# Binder design review: the AsnC/Lrp ligand-binding domain

The target is an archaeal transcription regulator's AsnC/Lrp ligand-binding domain.

Target sequence: MVIGITMVKVVHGQERSVYCSIKGKDGILDVYHIFGEYDFFVVLQAEGLVKLSELMENIQETHNVVLARTILVGWDSGLQEHPAAKAQV

Starting binder, a 69-residue minibinder and the first parent: SSPEVEFIREIIESLKGQPMALPVYKTMERLFQMQINQLDPNDPEDKKMIKELKGVVKELKELIAELEQ

Computed backbone of the complex, before any changes:
């Protein structure tokens, strides 16, 4: 499993709607509502970098999401493959 | 410092004084310690990142301790 942190900015006034959309997605571990440049601090988990990239893309394409920025944190061992060269989004 | 660590520090600063700061700081500390544990201390780039992330984790621990008083 690969772990990431995504910061999400949403359309003003749409925070609750976007929260529900994001929290319902497969691979979302935690969602915190924060104040400032970003509205949500999101912890992501996926089976590998391809699936993580698909989840990141899905979040960014969510209705009323203005932008999303992801930090790759690391990988959980088990049957994992090594991550591609610490890719950044 | 790296652009990634710079962004991490911006997040930490923006959270100061917010109601969700404590749980987010705890989450960040756990995740960045996990990242440190997976980096190769013998690789020059990873060694640099470990040093930067250890500074971040130390700051997070201090902030958490302050908020839990």
């Amino acid at each position: 499993m690969v772990i990431g942190i995504t910061m999400v900015k949403v359309v003003h006034g749409q925070e609750r709607s976007v929260y529900c959309s994001i929290k319902g997605k497969d691979g979302i571990l935690d969602v915190y509502h924060i104040f400032g440049e970003y509205d949500f601090f999101v912890v992501l988990q996926a089976e590998g970098l391809v699936k993580l990239s698909e989840l990141m893309e899905n979040i960014q394409e969510t209705h009323n999401v203005v932008l999303a920025r992801t930090i790759l944190v690391g990988w959980d061992s088990g049957l994992q493959e090594h991550p591609a060269a610490k890719a950044q989004v | 410092s790296s652009p990634e660590v710079e962004f991490i520090r911006e997040i930490i600063e923006s959270l100061k004084g917010q109601p969700m700061a404590l749980p987010v700081y705890k989450t960040m500390e756990r995740l960045f310690q996990m990242q440190i544990n997976q980096l190769d201390p013998n690789d020059p780039e990873d060694k640099k990142m470990i040093k930067e992330l250890k500074g971040v984790v130390k700051e997070l621990k201090e902030l958490i301790a302050e908020l839990e008083q």

Every structure and binding outcome described here is computed by a model, not measured in an experiment.

## Q35I

Q35 sits in the binder's helix 2. Its side chain hydrogen-bonds to the backbone of target V73, on a strand, and packs against that residue. The change swaps a polar side chain for a branched, nonpolar one.

Q35I on the binder: predicted binding is down versus the parent, by a plain margin, so the parent stays. I35 rests on target L72 instead of V73. Nearby, binder F32 trades target I5 for L72, and M34 picks up D76. The likely cost is the hydrogen bond, which isoleucine's side chain cannot make.

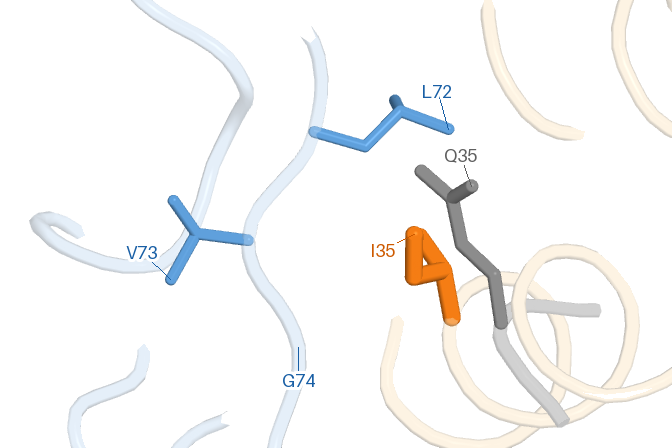
Q35I on the binder, with the old side chain in gray, the new one in orange and target residues L72, V73 and G74 in blue. Here and below, any dashes link polar atoms that lie close in one sampled model; the description keeps to bonds found in a majority of the models.

## T27V/Q35V

Both positions are in helix 2. In the parent, T27 hydrogen-bonds to target Y32, while Q35 has the V73 backbone bond and packing already described. Both changes give valine.

What the T27V/Q35V variant is predicted to do to binding, relative to the parent, is reduce it plainly. The parent is kept. V27 makes only faint contact with Y32, F41 and V43, and V35 only grazes V73. Binder M34 gains G74 and W75, but F32 loses I5. Two polar side chains that could hydrogen-bond are gone, a plausible reason for the drop, though the pair cannot show which matters more.

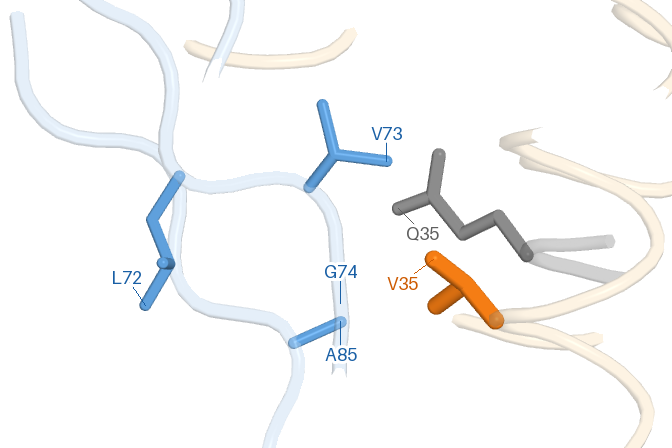
Q35V on the binder, beside target residues L72, V73, G74 and A85.

## M20L/P23L

M20 lies in the loop between the binder's helices, and P23 is at the start of helix 2. Both pack against the aromatic ring of target Y32. Each becomes leucine.

When M20L/P23L is applied, contact with the target should weaken, and the predicted loss is large. The design reverts to the parent. L23 still packs on Y32, but L20 has only slight contact with Y32 and H33. Binder P19 gains F35 and T27 now packs on Y32. The fading of residue 20's contact may contribute, but the contacts do not account for so large a loss.

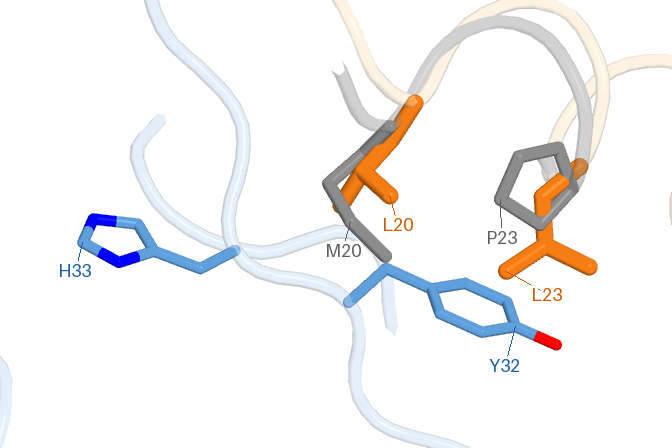
M20L and P23L on the binder, beside target residues Y32 and H33.

## F7I

F7, in helix 1, packs on four target residues: M7, R69 and I71 on strands, and Y38 in a loop. Isoleucine is also nonpolar, but smaller and without an aromatic ring.

F7I on the binder: predicted binding is far down versus the parent, which remains in place. The model does not settle on a position for I7, so no replacement contacts can be described. The likely reason is that isoleucine cannot supply the broad, flat surface of phenylalanine.

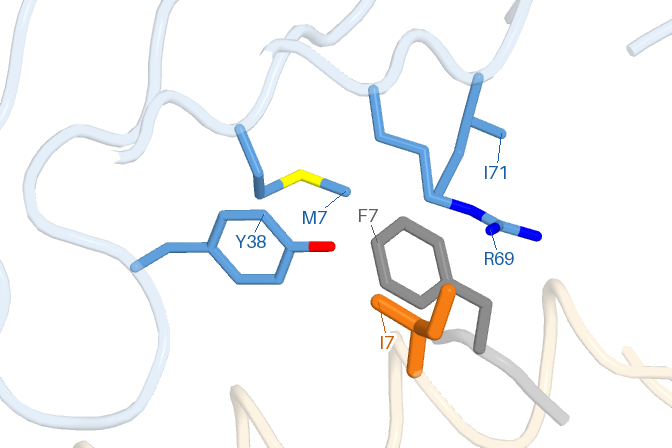
F7I on the binder, beside target residues M7, Y38, R69 and I71.

## F7M

The same phenylalanine, with the same four neighbors, now becomes methionine, a long, flexible, nonpolar side chain.

What the F7M variant is predicted to do to binding, relative to the parent, is reduce it by a large margin. The change is not carried forward. M7 on the binder still packs on target M7, R69 and I71, but no longer on Y38. Keeping three of four contacts is therefore not enough in the model. The missing aromatic ring, which could pack against the tyrosine, is the likely reason.

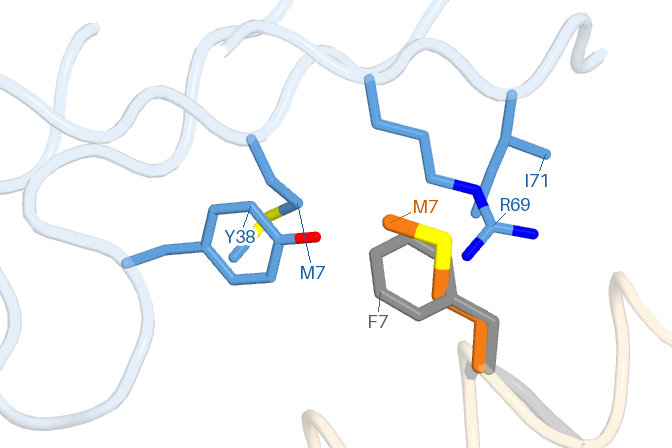
F7M on the binder, beside target residues M7, Y38, R69 and I71.

## Q18V/V24I

Q18, in the binder's loop, hydrogen-bonds through its side chain to the backbone of target F35 and packs on that residue. V24, in helix 2, packs on Y32 and F41. One change removes a polar group, and the other adds a little nonpolar bulk.

When Q18V/V24I is applied, contact with the target should weaken, again with a large predicted loss. The parent stands. V18 packs on I34 rather than F35, while I24 keeps both of V24's neighbors. Binder F32 gains I71 and V73. Loss of the side-chain hydrogen bond at 18 is a likely contributor, but the extra bulk at 24 may also matter.

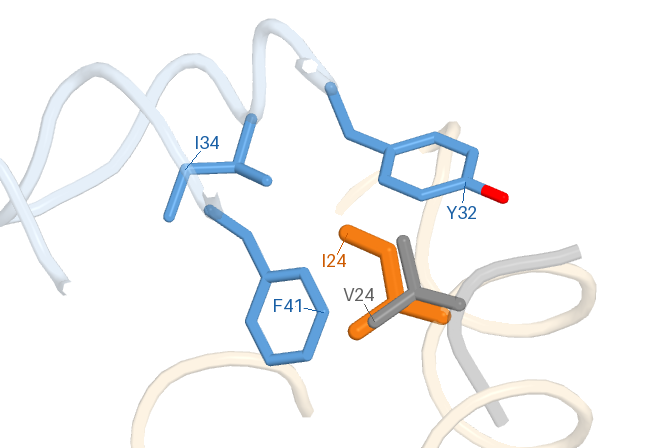
V24I on the binder, beside target residues Y32, I34 and F41.

## L31F/Q38M

L31 is in helix 2 and packs on target strand residues I5 and V43. Q38, further along the same helix, packs on W75 and hydrogen-bonds to its backbone. The changes put a larger ring at 31 and a nonpolar chain at 38.

L31F/Q38M on the binder: predicted binding is far down versus the parent, and neither change is kept. Neither new side chain gets a reliable placement. Phenylalanine may simply be too large for the space leucine fills, but the pair does not separate that from the loss of glutamine.

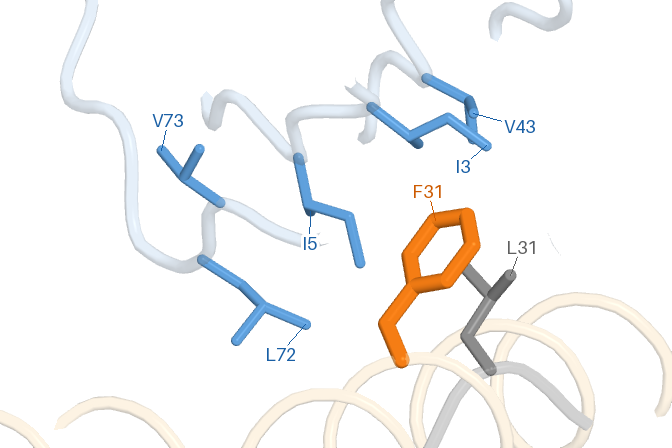
L31F on the binder, beside target residues I3, I5, V43, L72 and V73.

## F7R

Position 7 in helix 1 changes again, this time from phenylalanine to arginine. The ring packed among target M7, Y38, R69 and I71 gives way to a long, positively charged chain.

What the F7R variant is predicted to do to binding, relative to the parent, is reduce it by a large margin. Phenylalanine stays. The model finds no dependable position for R7. A positive charge next to target R69, also positive, and among nonpolar neighbors is the likely problem.

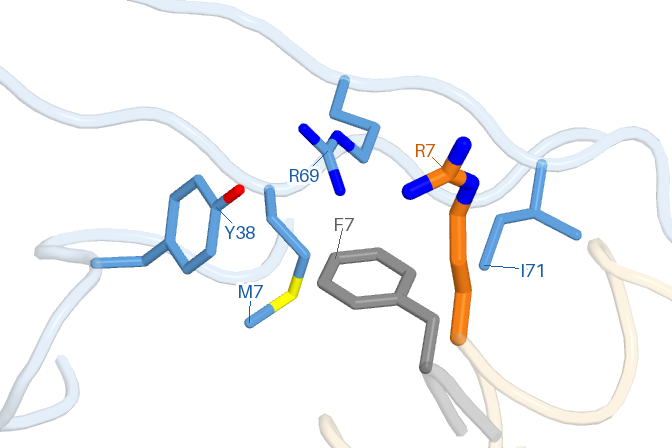
F7R on the binder, beside target residues M7, Y38, R69 and I71.

## Q18N/V24I

V24I returns, now paired with asparagine at loop position 18. Asparagine has the same kind of polar group as glutamine on a shorter chain. In the parent, Q18 both bonds to the F35 backbone and packs on F35, and V24 packs on Y32 and F41.

When Q18N/V24I is applied, contact with the target should weaken, by a plain margin in the prediction. The parent is retained. N18 keeps the hydrogen bond to the F35 backbone but loses the packing, and I24 again touches Y32 and F41. With V24I common to both variants, asparagine at 18 is predicted to be less damaging than valine, perhaps because it can still hydrogen-bond.

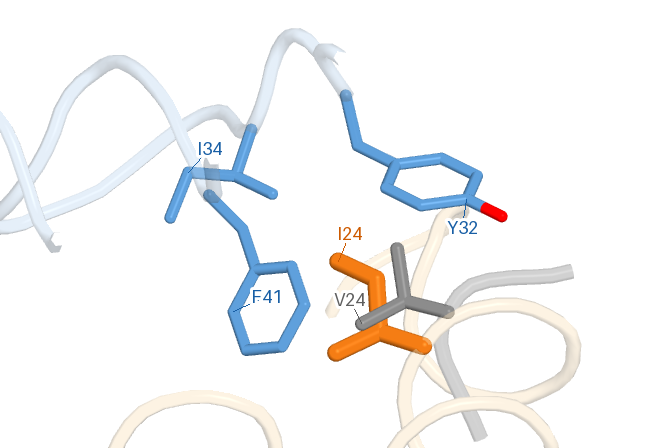
V24I on the binder, beside target residues Y32, I34 and F41.

## E4L/Q18L

E4, near the start of helix 1, packs on target I71. Q18 makes its usual bond and packing at F35. Both become leucine, which removes a negative charge at one site and a polar group at the other.

E4L/Q18L on the binder: predicted binding is far down versus the parent, which goes forward unaltered. Neither leucine is placed with confidence. At 18, leucine cannot replace glutamine's side-chain hydrogen bond, a likely part of the loss. The share due to E4L is unknown.

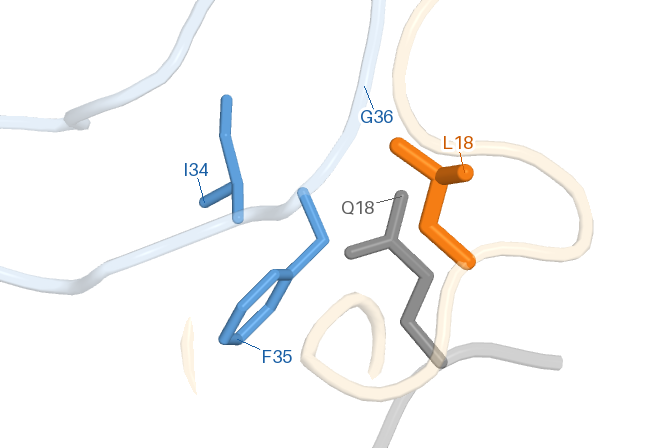
Q18L on the binder, beside target residues I34, F35 and G36.

## L15V/K16R

L15, in helix 1, packs on target I34, a loop residue. K16, in the loop that follows, has no steady contact with the target. Valine shortens the first side chain, and arginine preserves the positive charge of the second.

What the L15V/K16R variant is predicted to do to binding, relative to the parent, is improve it plainly. It becomes the new parent. V15 still packs on I34, and R16 still has no steady contact. Elsewhere, binder T27 exchanges its hydrogen bond to Y32 for packing on F41, and F32 gains I71. These contacts do not clearly explain the gain, and the two changes cannot be credited separately.

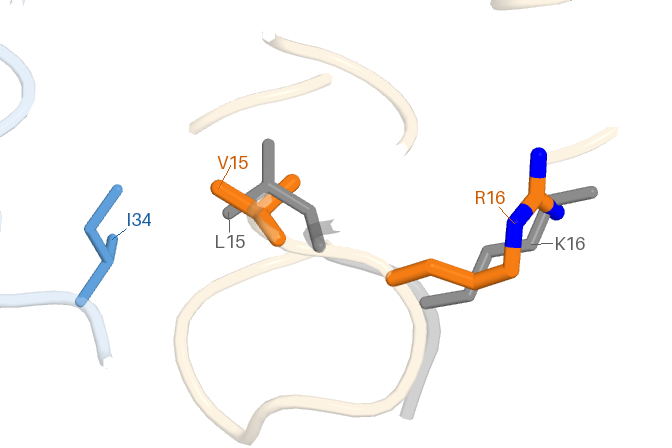
L15V and K16R on the binder, beside target residue I34.

## L31T/Q35F

In this parent, L31 packs on target I3, I5 and V43, and Q35 packs on V73. Both are in helix 2. Threonine is smaller and more polar than leucine, while phenylalanine replaces glutamine's polar group with a ring.

When L31T/Q35F is applied, contact with the target should weaken, with a plain predicted loss. The L15V/K16R parent holds. T31 keeps only I5, and F35 moves to L72. Binder F32 also shifts from I5 to L72. Reduced nonpolar contact at 31 is a likely factor, though Q35F may contribute as well.

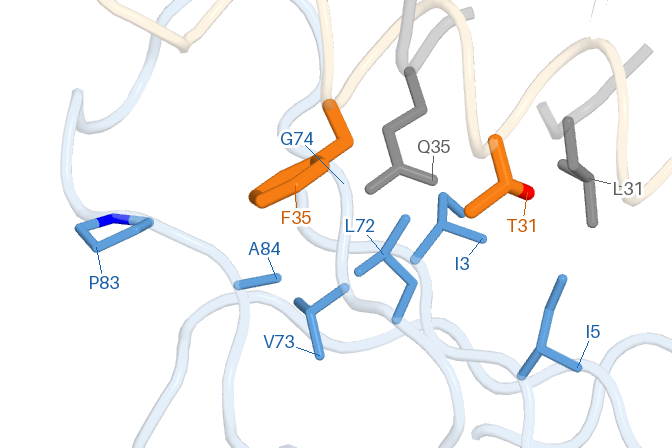
Q35F and L31T on the binder, beside target residues I3, I5, L72, V73, G74, P83 and A84.

## E10D/I11A

These neighbors are in helix 1. E10 has only light contact with target Y38 and R69, whereas I11 packs on M7 and F41. Aspartate keeps the charge on a shorter chain, and alanine removes most of isoleucine's bulk.

E10D/I11A on the binder: predicted binding is far down versus the parent, so both original residues stay. D10 loses steady contact, and A11 reaches M7 but not F41. Binder T27 also gives up F41. The lost nonpolar bulk at 11 probably matters, although the variant does not isolate it.

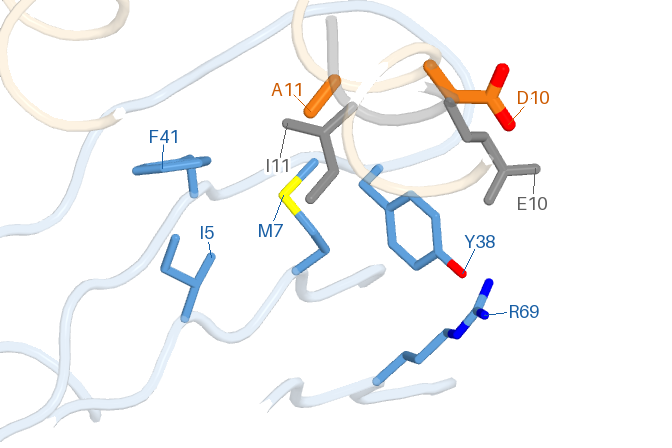
I11A and E10D on the binder, beside target residues I5, M7, Y38, F41 and R69.

## E10W/Q38W

E10 again starts from light contact with Y38 and R69. Q38, in helix 2, hydrogen-bonds to the backbone of W75. Both become tryptophan, the largest aromatic side chain.

What the E10W/Q38W variant is predicted to do to binding, relative to the parent, is essentially nothing. It is not adopted. W10 packs on target E37 and Y38. W38 packs on W75, H82 and A85, and its own backbone hydrogen-bonds to H82. Binder D40 gains H82, while F32 loses I71. Despite the added contacts there is no predicted gain, and effects at the two sites could be offsetting each other.

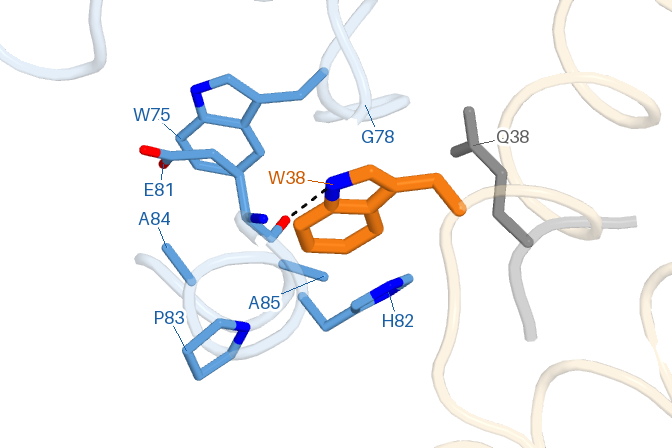
Q38W on the binder, beside target residues W75, G78, E81, H82, P83, A84 and A85.

## S14T/D40E

S14, in helix 1, only brushes target I34 and F35. D40, in a loop after helix 2, forms a salt bridge with target K86. Both changes are conservative: one adds a methyl group, the other lengthens an acidic side chain.

When S14T/D40E is applied, contact with the target should weaken, and the predicted loss is large. The parent is unchanged. T14 has the same slight contacts as S14, but E40 has no steady contact, so the salt bridge is gone. That lost charge pairing may contribute, but it hardly explains the full drop.

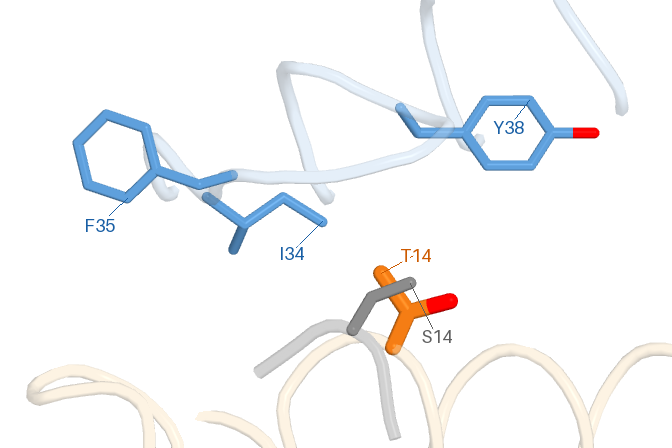
S14T on the binder, beside target residues I34, F35 and Y38.

## E10F

Here position 10 in helix 1 changes alone. The glutamate that lightly touches target Y38 and R69 becomes phenylalanine, losing its negative charge and gaining a ring.

E10F on the binder: predicted binding is up versus the parent, by a plain margin. F10 is carried forward with V15 and R16. It packs on target E37 and Y38, while binder I8 and F32 both lose I71. Aromatic packing against the tyrosine is the likely benefit, and it apparently outweighs those losses.

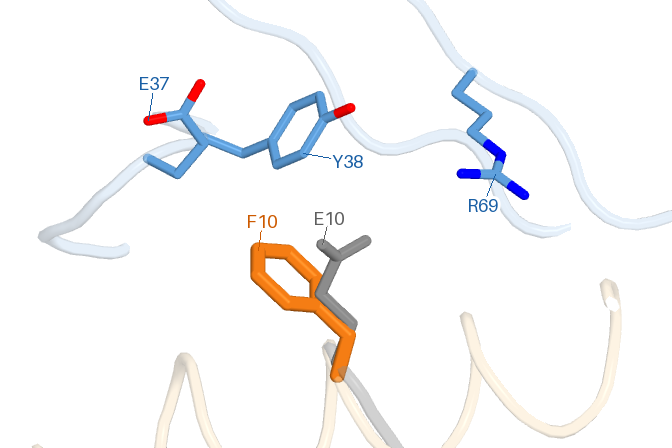
E10F on the binder, beside target residues E37, Y38 and R69.

## M20N/Q38S

M20, in the loop, packs on target Y32. Q38, in helix 2, packs on W75 and hydrogen-bonds to its backbone. Asparagine brings a polar group to 20, and serine leaves a much shorter polar chain at 38.

What the M20N/Q38S variant is predicted to do to binding, relative to the parent, is improve it plainly. Both changes join the parent. N20 hydrogen-bonds through its side chain to the backbone of H33, while S38 makes no steady contact. The new bond at 20 is a plausible source of the gain, but Q38S cannot be ruled out as a contributor.

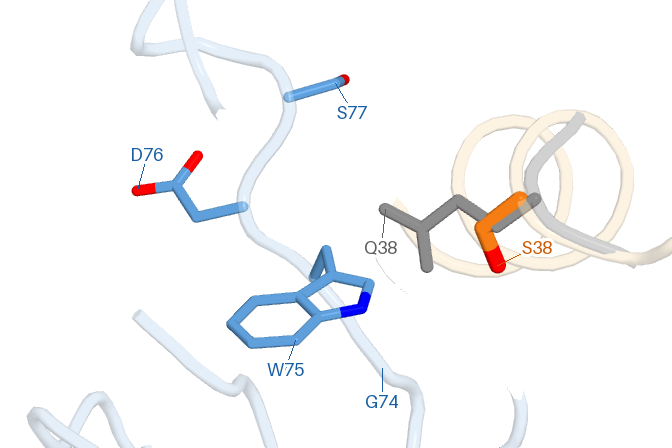
Q38S on the binder, beside target residues G74, W75, D76 and S77.

## L31N/F32W

These adjacent helix 2 residues face target strands. L31 packs on I3, I5 and V43, and F32 packs on I5. Asparagine makes position 31 polar, and tryptophan enlarges the ring at 32.

When L31N/F32W is applied, contact with the target should weaken, with a large predicted loss. The parent is kept. Neither new side chain has a trustworthy position. A polar group at 31, among nonpolar target residues, is a likely problem, but the oversized ring at 32 may be another.

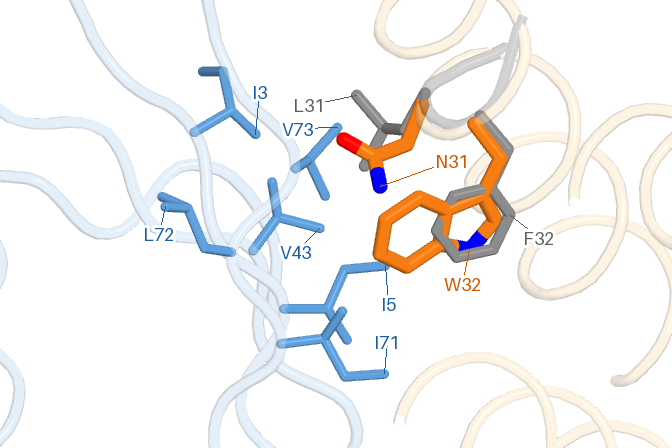
L31N and F32W on the binder, laid onto the earlier design's pose, beside target residues I3, I5, V43, I71, L72 and V73.

## The final design

The overall best is the last parent, which carries E10F, L15V, K16R, M20N and Q38S. Its binding is predicted to be far better than the starting design's.

Final binder sequence: SSPEVEFIRFIIESVRGQPNALPVYKTMERLFQMQINSLDPNDPEDKKMIKELKGVVKELKELIAELEQ

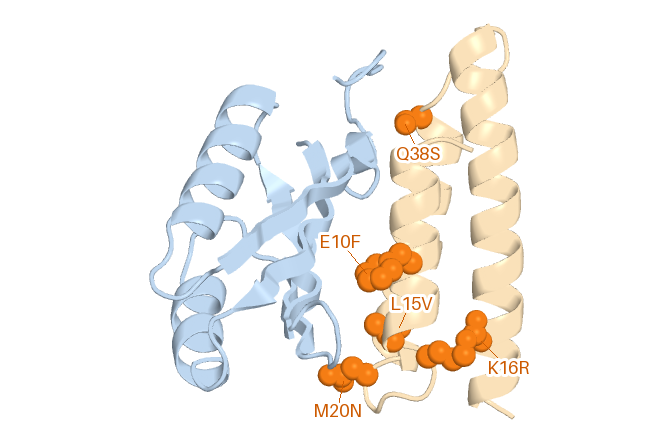
The whole final complex, with the target in pale blue, the binder in pale orange and the side chains that differ from the start as orange spheres.

## What this target wants from a binder

The predictions favor a nonpolar, partly aromatic helix 1. Position 7 is the clearest case: phenylalanine sits among target M7, Y38, R69 and I71, and isoleucine, methionine and arginine each bring a large predicted loss on their own. Position 10 favors phenylalanine against E37 and Y38. Tryptophan there makes the same contacts, but was tried only alongside Q38W. Isoleucine at 11 and valine at 15 complete this face, with the caution that both were tested only in pairs.

In the loop, position 18 favors glutamine, which both bonds to the F35 backbone and packs on F35. Valine, leucine and asparagine all appear in weaker predicted variants, each with a second change. Asparagine at 20 looks promising for its bond to the H33 backbone.

In helix 2, leucine at 31 suits the nonpolar patch of I3, I5 and V43. Larger, smaller and polar replacements all accompany predicted losses, again in pairs. Glutamine at 35 is favored for its bond to the V73 backbone: isoleucine alone reduces predicted binding, and the valine and phenylalanine variants point the same way. Position 38 is more tolerant, since serine appears in the best design despite losing contact with W75.

The main things to avoid are charge at 7, loss of hydrogen-bonding groups at 18 and 35, and the assumption that more contacts mean stronger predicted binding.